Side-chain preferences of a minibinder against an oxygen-insensitive NADPH nitroreductase

The surface covered by this binder is a stretch of helices and loops rich in arginine and lysine, broken by small hydrophobic patches and a few glutamates. It belongs to an oxygen-insensitive NADPH nitroreductase from the Terrabacteria group. The 90-residue minibinder meets it with its second and third helices and the loop between them. All structures and effects on binding described here are computed, not measured.

Target sequence: MNTPVIETLNNRVTIRTYQDKPVSDEMVQAILSAARRSPTSSNMQTYSIVVVRDPETKKQLAVLAGNQRHVEECPVFFAFCADLHRLEQACALHGETLVKSLETTLVATVDAALVGMSAQTAVESLGLGAVMIGGMRNHPAEVAELLGLPSGVYVVFGMCVGWPDPASLPAQKPRLPEELVIHHERYDDRDPTPLVQQYDAALAAHYNAQGNNQHTAAWSGPIAQRLNGKIRPFLRPTLEKLGFAFD

Starting binder sequence: GNFRLYDSDLDEEEREEIKKEALELVEEYKEKLEKTLKNEEMKEQGIMALDFLYDSLINYGELPPDPDDDDYQEFDEESFRELAEYYLSQ

Predicted starting complex, target first:
């Protein structure tokens, strides 16, 4: 079964290289209008979107994201923010104080992610390309200052948006075997080893075909090394300083 | 950059030398921040950021770059210097 939306999702690839061609304000408005239709927790709409076109701002964002050149080079960048600040203001209109907790942090982060994925689908449906930038969480306080974010707002991830460079189109990356991620009625906690090895080989083949000589443990090896250590060990105290709670 | 622990031609002695050089660079810039930056909050943030980059090298540095990883901040000399100069300019 195929529809224009299903086709768009099935054919998507991440685009990190763009033409020197602008993305119009009309296109940005269409994308973000569609994104605002995203469902959110209890209709709280616990997100904000910062649209960045200024070259100097994008250059600084690129540095903060780990010298990610496509952040600087994209024609337009979106920052998808978890936003408790607006809810604090809404509570104050009724003489109430927003009680911050892990739940409110989670809701705001999830709302931003849902809106971000809705925006990406709209981007791709227009023939544009995008990449999500988790590196916005490397230096969240510095990103917040750069974008003028008040307490209670942080960038969950960014998105580079632009016209795909036809000379640099990537092949579509394989996904994990369905049996590992789709379960019926109950979680099937099988021995994953054969299917993980299958995926490692498929991903290695994908990279090798693009001239990136990856070894056979192309997924599980990098993942194990990444997760064996202290990923962003200062993120929690930084987000607490930015007005988020984890109790 | 100069701080590529993932190079398969490196032996353990060479990896340890790279880590030592990276630590020396981190300590050099932390000293510069201590000496020149008057805003205490920005100084603390810069020191934490430089320490985070070094910890990333130690925890991830032997892993080959994933061309699809837009979450990981690679510790290479150019990227490190750009971030350090960002803080020094504050």
């Amino acid at each position: 079964m195929n529809t224009p939306v299903i086709e768009t999702l099935n054919n998507r690839v991440t685009i990190r290289t763009y033409q020197d061609k602008p993305v119009s304000d009309e296109m940005v408005q269409a994308i973000l209008s569609a994104a605002r239709r995203s469902p959110t927790s209890s209709n709280m709409q616990t997100y904000s979107i910062v649209v960045v076109r200024d070259p100097e701002t994008k250059k600084q964002l690129a540095v903060l994201a780990g010298n990610q050149r496509h952040v600087e080079e994209c024609p337009v960048f979106f920052a998808f923010c978890a936003d408790l600040h607006r809810l604090e203001q809404a509570c104050a209109l009724h003489g109430e104080t927003l009680v911050k907790s892990l739940e409110t942090t989670l809701v705001a982060t999830v709302d931003a992610a849902l809106v971000g994925m809705s925006a990406q689908t709209a981007v791709e449906s227009l023939g544009l390309g995008a990449v999500m930038i988790g590196g916005m969480r490397n230096h969240p306080a510095e990103v917040a200052e750069l974008l003028g974010l008040p307490s209670g707002v942080y960038v969950v991830f960014g998105m580079c948006v632009g016209w795909p460079d036809p000379a640099s189109l990537p092949a579509q990356k394989p996904r994990l075997p369905e049996e590992l991620v789709i379960h019926h009625e109950r979680y099937d906690d099988r021995d994953p080893t054969p299917l993980v090895q299958q995926y490692d080989a498929a991903l290695a083949a994908h990279y090798n075909a693009q001239g990136n000589n990856q070894h056979t443990a192309a997924w599980s090896g990098p993942i194990a090394q990444r997760l064996n250590g202290k990923i962003r060990p200062f993120l929690r105290p930084t987000l607490e300083k930015l007005g988020f709670a984890f109790d | 950059g100069n701080f590529r622990l993932y190079d398969s031609d490196l032996d353990e002695e060479e990896r340890e030398e790279i880590k030592k050089e990276a630590l020396e660079l981190v300590e050099e810039y932390k000293e510069k921040l201590e000496k020149t930056l008057k805003n205490e909050e920005m100084k603390e943030q810069g020191i934490m950021a430089l320490d985070f980059l070094y910890d990333s090298l130690i925890n991830y540095g032997e892993l080959p770059p994933d061309p699809d990883d837009d979450d990981y901040q690679e510790f290479d000399e150019e990227s490190f210097r750009e971030l350090a100069e960002y803080y020094l300019s504050q």

Each round mutates the baseline, the best design so far, and is compared with it.

1. With D69->S + L83->H, predicted binding suffers. In the baseline, loop residue D69 forms a salt bridge with target R226, and L83 in helix 3 rests against target V63 and H139. The variant cannot be placed reliably. Losing the charge or making a hydrophobic contact more polar could each be responsible, and neither mutation is kept.

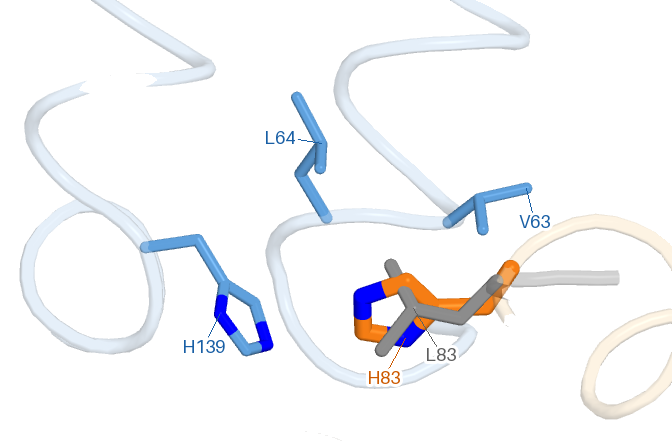
L83->H beside target V63, L64 and H139, with the old side chain in gray, the new one in orange and target residues in blue. In every panel, a dashed line is a polar contact in that particular model; the text follows the consensus of the predictions, so the two can differ.

2. Under N59->D + Y60->E, computed affinity hardly moves. Position 59 in helix 2 grazes target Q225 either way, while the packing of Y60 against target R226 dwindles to a marginal contact. Neither new acid forms a salt bridge, suggesting that negative charge near a basic surface is not enough by itself. The baseline stays.

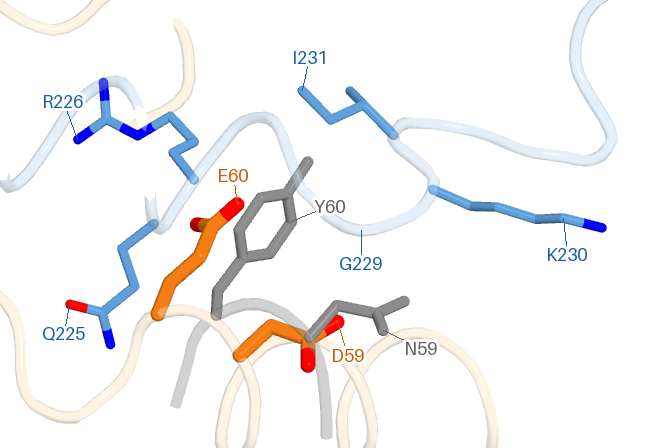
N59->D + Y60->E beside target Q225, R226 and K230.

3. Once M48->L + Q73->V is introduced, the modelled interaction persists at about the same strength. In the baseline, M48 in helix 2 lies against target F234, and loop residue Q73 touches target G66 and N138 and hydrogen-bonds to H139. The variant's pose is uncertain, so contacts cannot explain this tolerance. The pair is set aside.

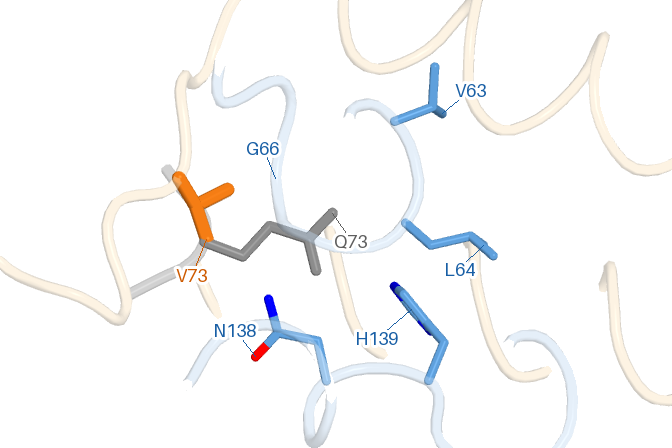
Q73->V beside target G66, N138 and H139.

4. Predicted affinity after E41->D stands level with that of the baseline. E41 in helix 2 makes a salt bridge with target K241, whereas aspartate, one carbon shorter, holds no lasting contact. The bridge appears dispensable, and the baseline is unchanged.

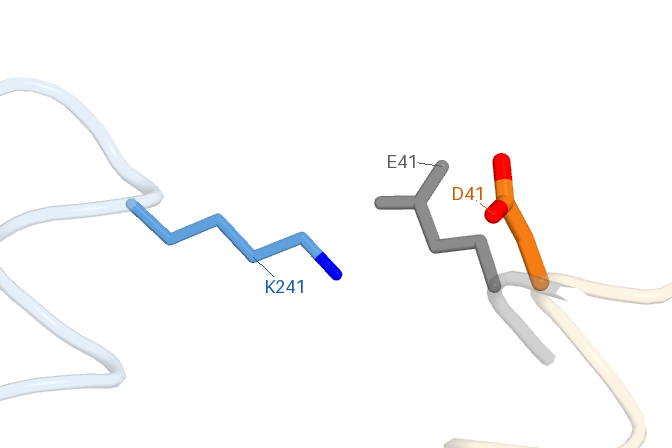
E41->D beside target K241.

5. With E82->A + Y86->V, computed binding is essentially unaffected. In helix 3, alanine retains the contact of E82 with target V63. Valine also meets V63, giving up the tyrosine's packing on target L64 and E142. The smaller side chains seem tolerated, although opposing effects could cancel, and neither is carried forward.

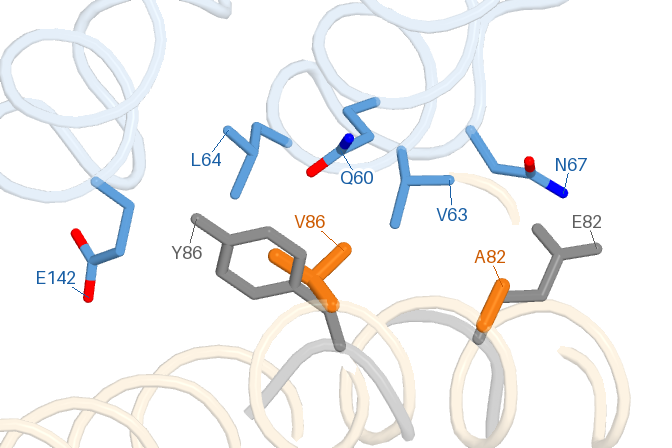
E82->A + Y86->V beside target V63, L64 and E142.

6. Under E82->R, predicted affinity moves sharply upward. Arginine preserves the contact with target V63, and adds packing against target K59, a hydrogen bond to N67 and a salt bridge with E72. Its reach and positive charge plausibly outweigh repulsion from nearby target K59 and R69, though contacts in the binder's loop also rearrange. This variant becomes the baseline.

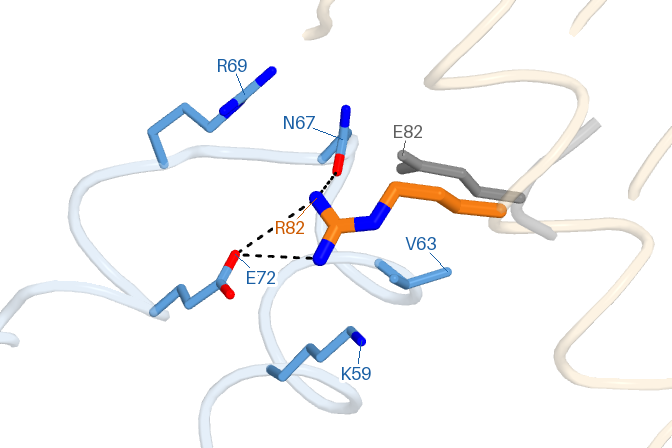
E82->R among target K59, V63, N67, R69 and E72.

7. Once Q73->I + R82->K is introduced, the modelled interaction is about as strong as before. Isoleucine still touches target G66 but loses the hydrogen bond to its backbone, and lysine keeps only the packing on target V63. Unless isoleucine compensates, a long, positive side chain at binder position 82 may matter more than arginine's particular bonds. Q73 and R82 remain.

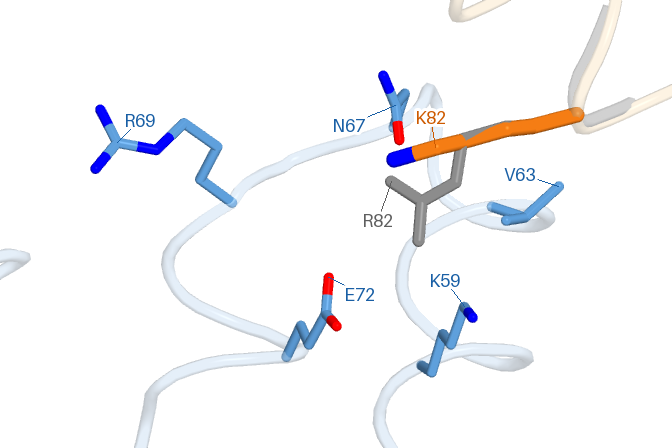
R82->K beside target V63, N67 and E72.

8. Computed affinity after A49->T + F52->S stands far below that of the baseline. In helix 2, A49 only brushes target H139, while F52 packs against target N138, R232 and P233. No dependable pose emerges for the variant. Removal of the aromatic ring is a likely cause, but crowding by threonine cannot be excluded. Both mutations are dropped.

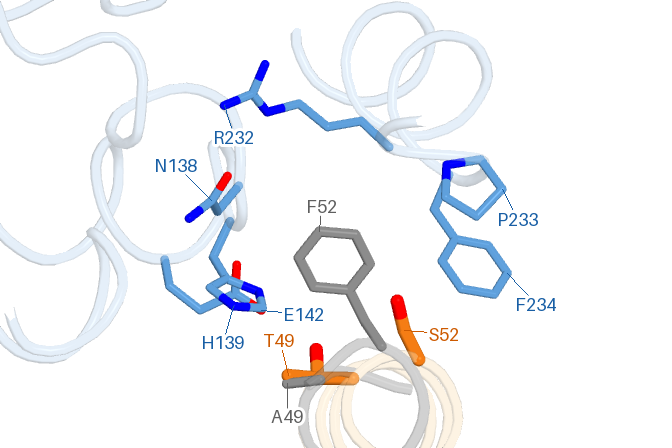
A49->T + F52->S beside target N138, H139, R232 and P233.

9. With D71->Q + R82->Y, predicted binding suffers heavily. The pair removes the charges behind two salt bridges, from loop residue D71 to target R232 and from R82 to target E72, and the resulting pose is uncertain. Rounds 6 and 7 cast suspicion on position 82, but the two effects are not separated here. The baseline holds.

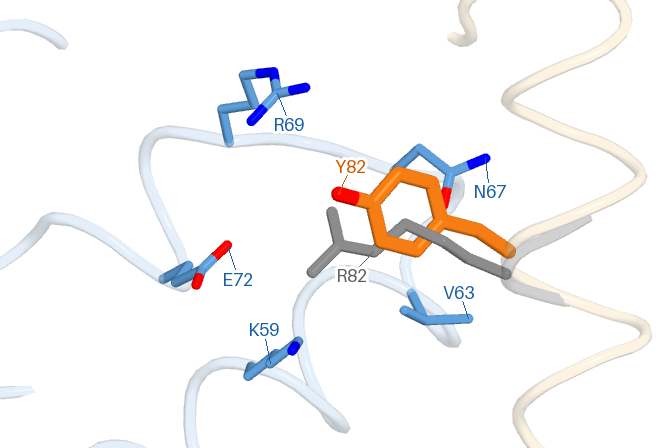
R82->Y beside target K59, V63 and E72.

10. Under E78->D, expected affinity does not move appreciably. Shortening this helix 3 acid exchanges a salt bridge with target R69 for a hydrogen bond to target N67. One polar contact may offset the other, and E78 is retained.

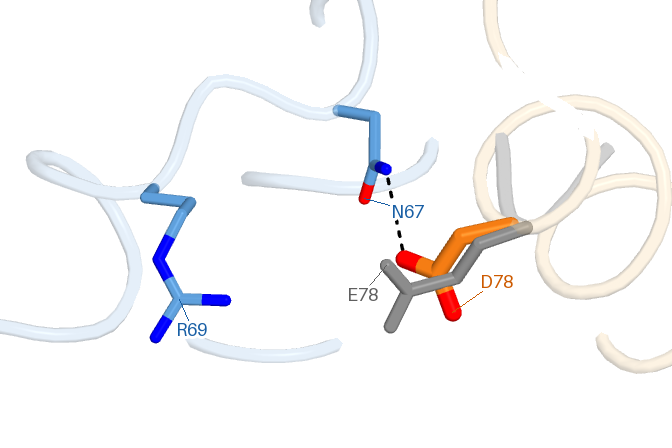
E78->D beside target N67 and R69.

11. Once Y60->F + L63->Y is introduced, the predicted strength of the interaction is little altered. Phenylalanine lies against target R226 as Y60 does, so that contact seems not to need the hydroxyl. In the loop, tyrosine covers the same target residues as L63, namely P222 and Q225. The pair is not adopted.

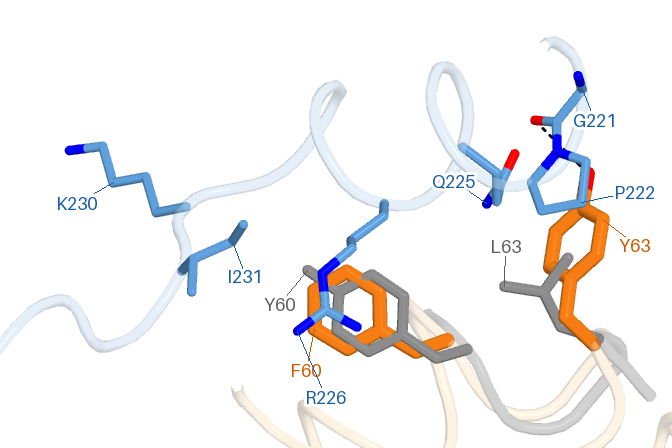
Y60->F + L63->Y beside target P222, Q225 and R226.

12. Modelled affinity after Q45->M + D71->T is on a par with that of the baseline. In helix 2, methionine turns a glancing contact with target E142 into packing, while threonine in the loop gives up the salt bridge to target R232. Either that bridge contributes little or other contacts make up for it. The baseline stays.

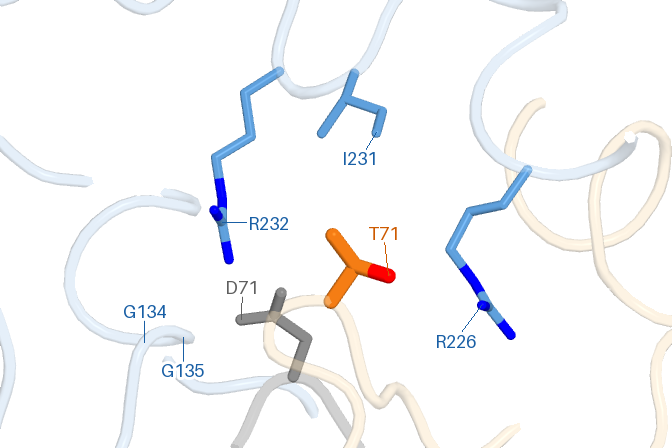
D71->T beside target R226, I231 and R232.

13. With P67->W, predicted binding is largely unaffected. The backbone hydrogen bond at this loop position switches from target R16 to K173, and the indole settles against target Y207, P222 and I223. The pose shifts, however, and binder D68 loses its salbridge partner, target R16. Such losses may cancel the added packing, and the mutation is not kept.

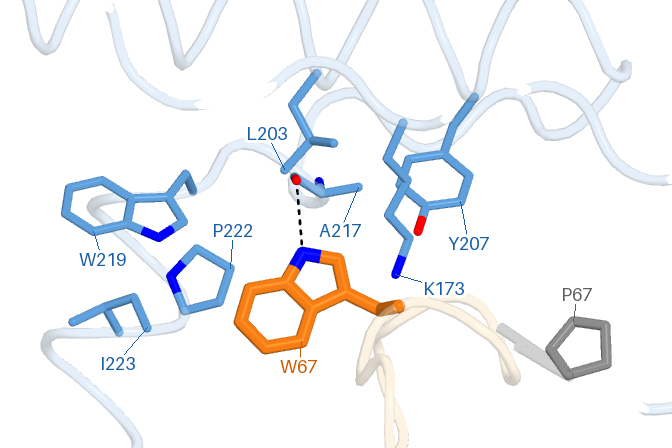
P67->W beside target K173, Y207, P222 and I223, with the old binder laid onto the new pose.

14. Under M42->K + M48->K, computed affinity moves upward. In helix 2, M42 has no stable target contact, but K42 forms a salt bridge with target E145. K48 maintains the packing on target F234, presumably through its aliphatic stem. The new bridge is a plausible source of the gain, though neither mutation is tested alone. Both enter the baseline.

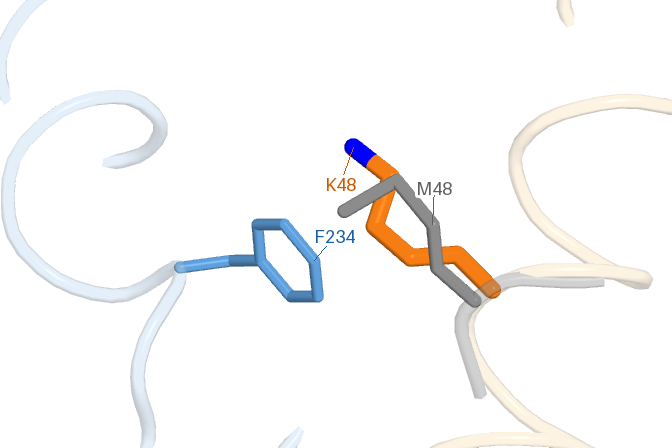
M48->K beside target F234.

15. Once D71->N + Q73->N is introduced, the modelled interaction holds steady. N71 replaces the salt bridge to target R232 with a hydrogen bond, and N73 touches target G66 without bonding to its backbone. As in round 12, a charge at binder position 71 appears optional. Neither mutation is carried forward.

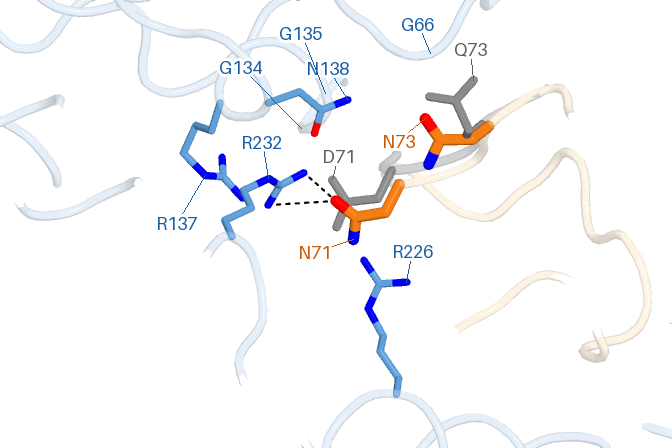
D71->N + Q73->N beside target G66, N138 and R232.

16. Predicted affinity after L63->Y + P67->K stands above that of the baseline. Y63 keeps the leucine's contacts with target P222 and Q225, leaves R226, and extends to H215 and G221. K67 packs against target R16 in place of the proline's backbone hydrogen bond. Since Y63 brings no gain alongside F60 in round 11, the benefit may come from K67 or depend on the combination. Both mutations are kept.

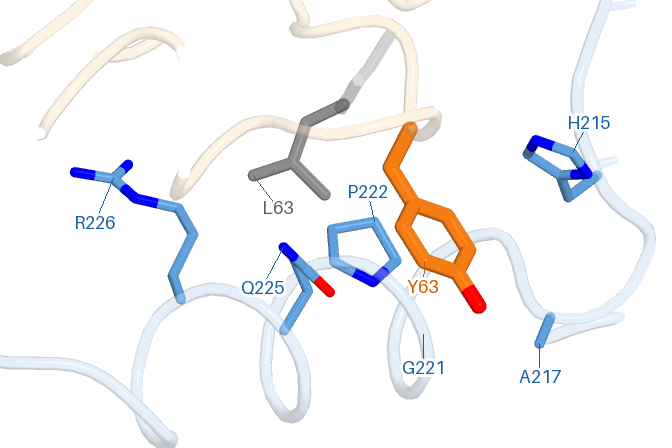
L63->Y beside target H215, G221, P222 and Q225.

The best design overall is that of round 16, which carries M42->K + M48->K + L63->Y + P67->K + E82->R. It is predicted to bind far better than the starting design, and its interface is modelled with confidence.

Final binder sequence: GNFRLYDSDLDEEEREEIKKEALELVEEYKEKLEKTLKNEEKKEQGIKALDFLYDSLINYGEYPPDKDDDDYQEFDEESFRRLAEYYLSQ

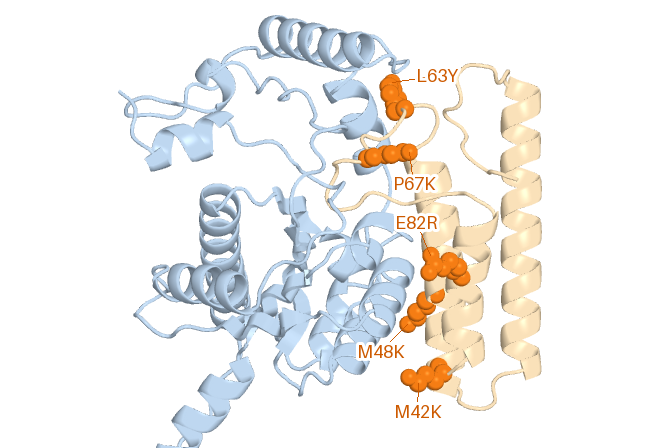
The final complex, with the target in pale blue, the binder in pale orange and side chains that differ from the start as orange spheres.

The predictions most clearly favor a long, positive side chain at binder position 82, lying across target V63 near E72. In helix 2 they favor an aromatic ring at 52, against target N138, H139 and R232, and the lysine pair at 42 and 48, facing target E145 and F234. In the loop, Y63 and K67 are favored together. The loop's unmutated acids also carry the modelled interface: D66 pairs with target K173, D68 with target R16 and K173, and the D70 backbone with target G134 and G135.

Binder positions 41, 60, 71, 73 and 78 appear more permissive, and tryptophan at 67 adds bulk without predicted benefit. The combinations to avoid are those that shrink F52 while enlarging A49, neutralize R82 along with D71, or remove the D69 charge while making L83 polar.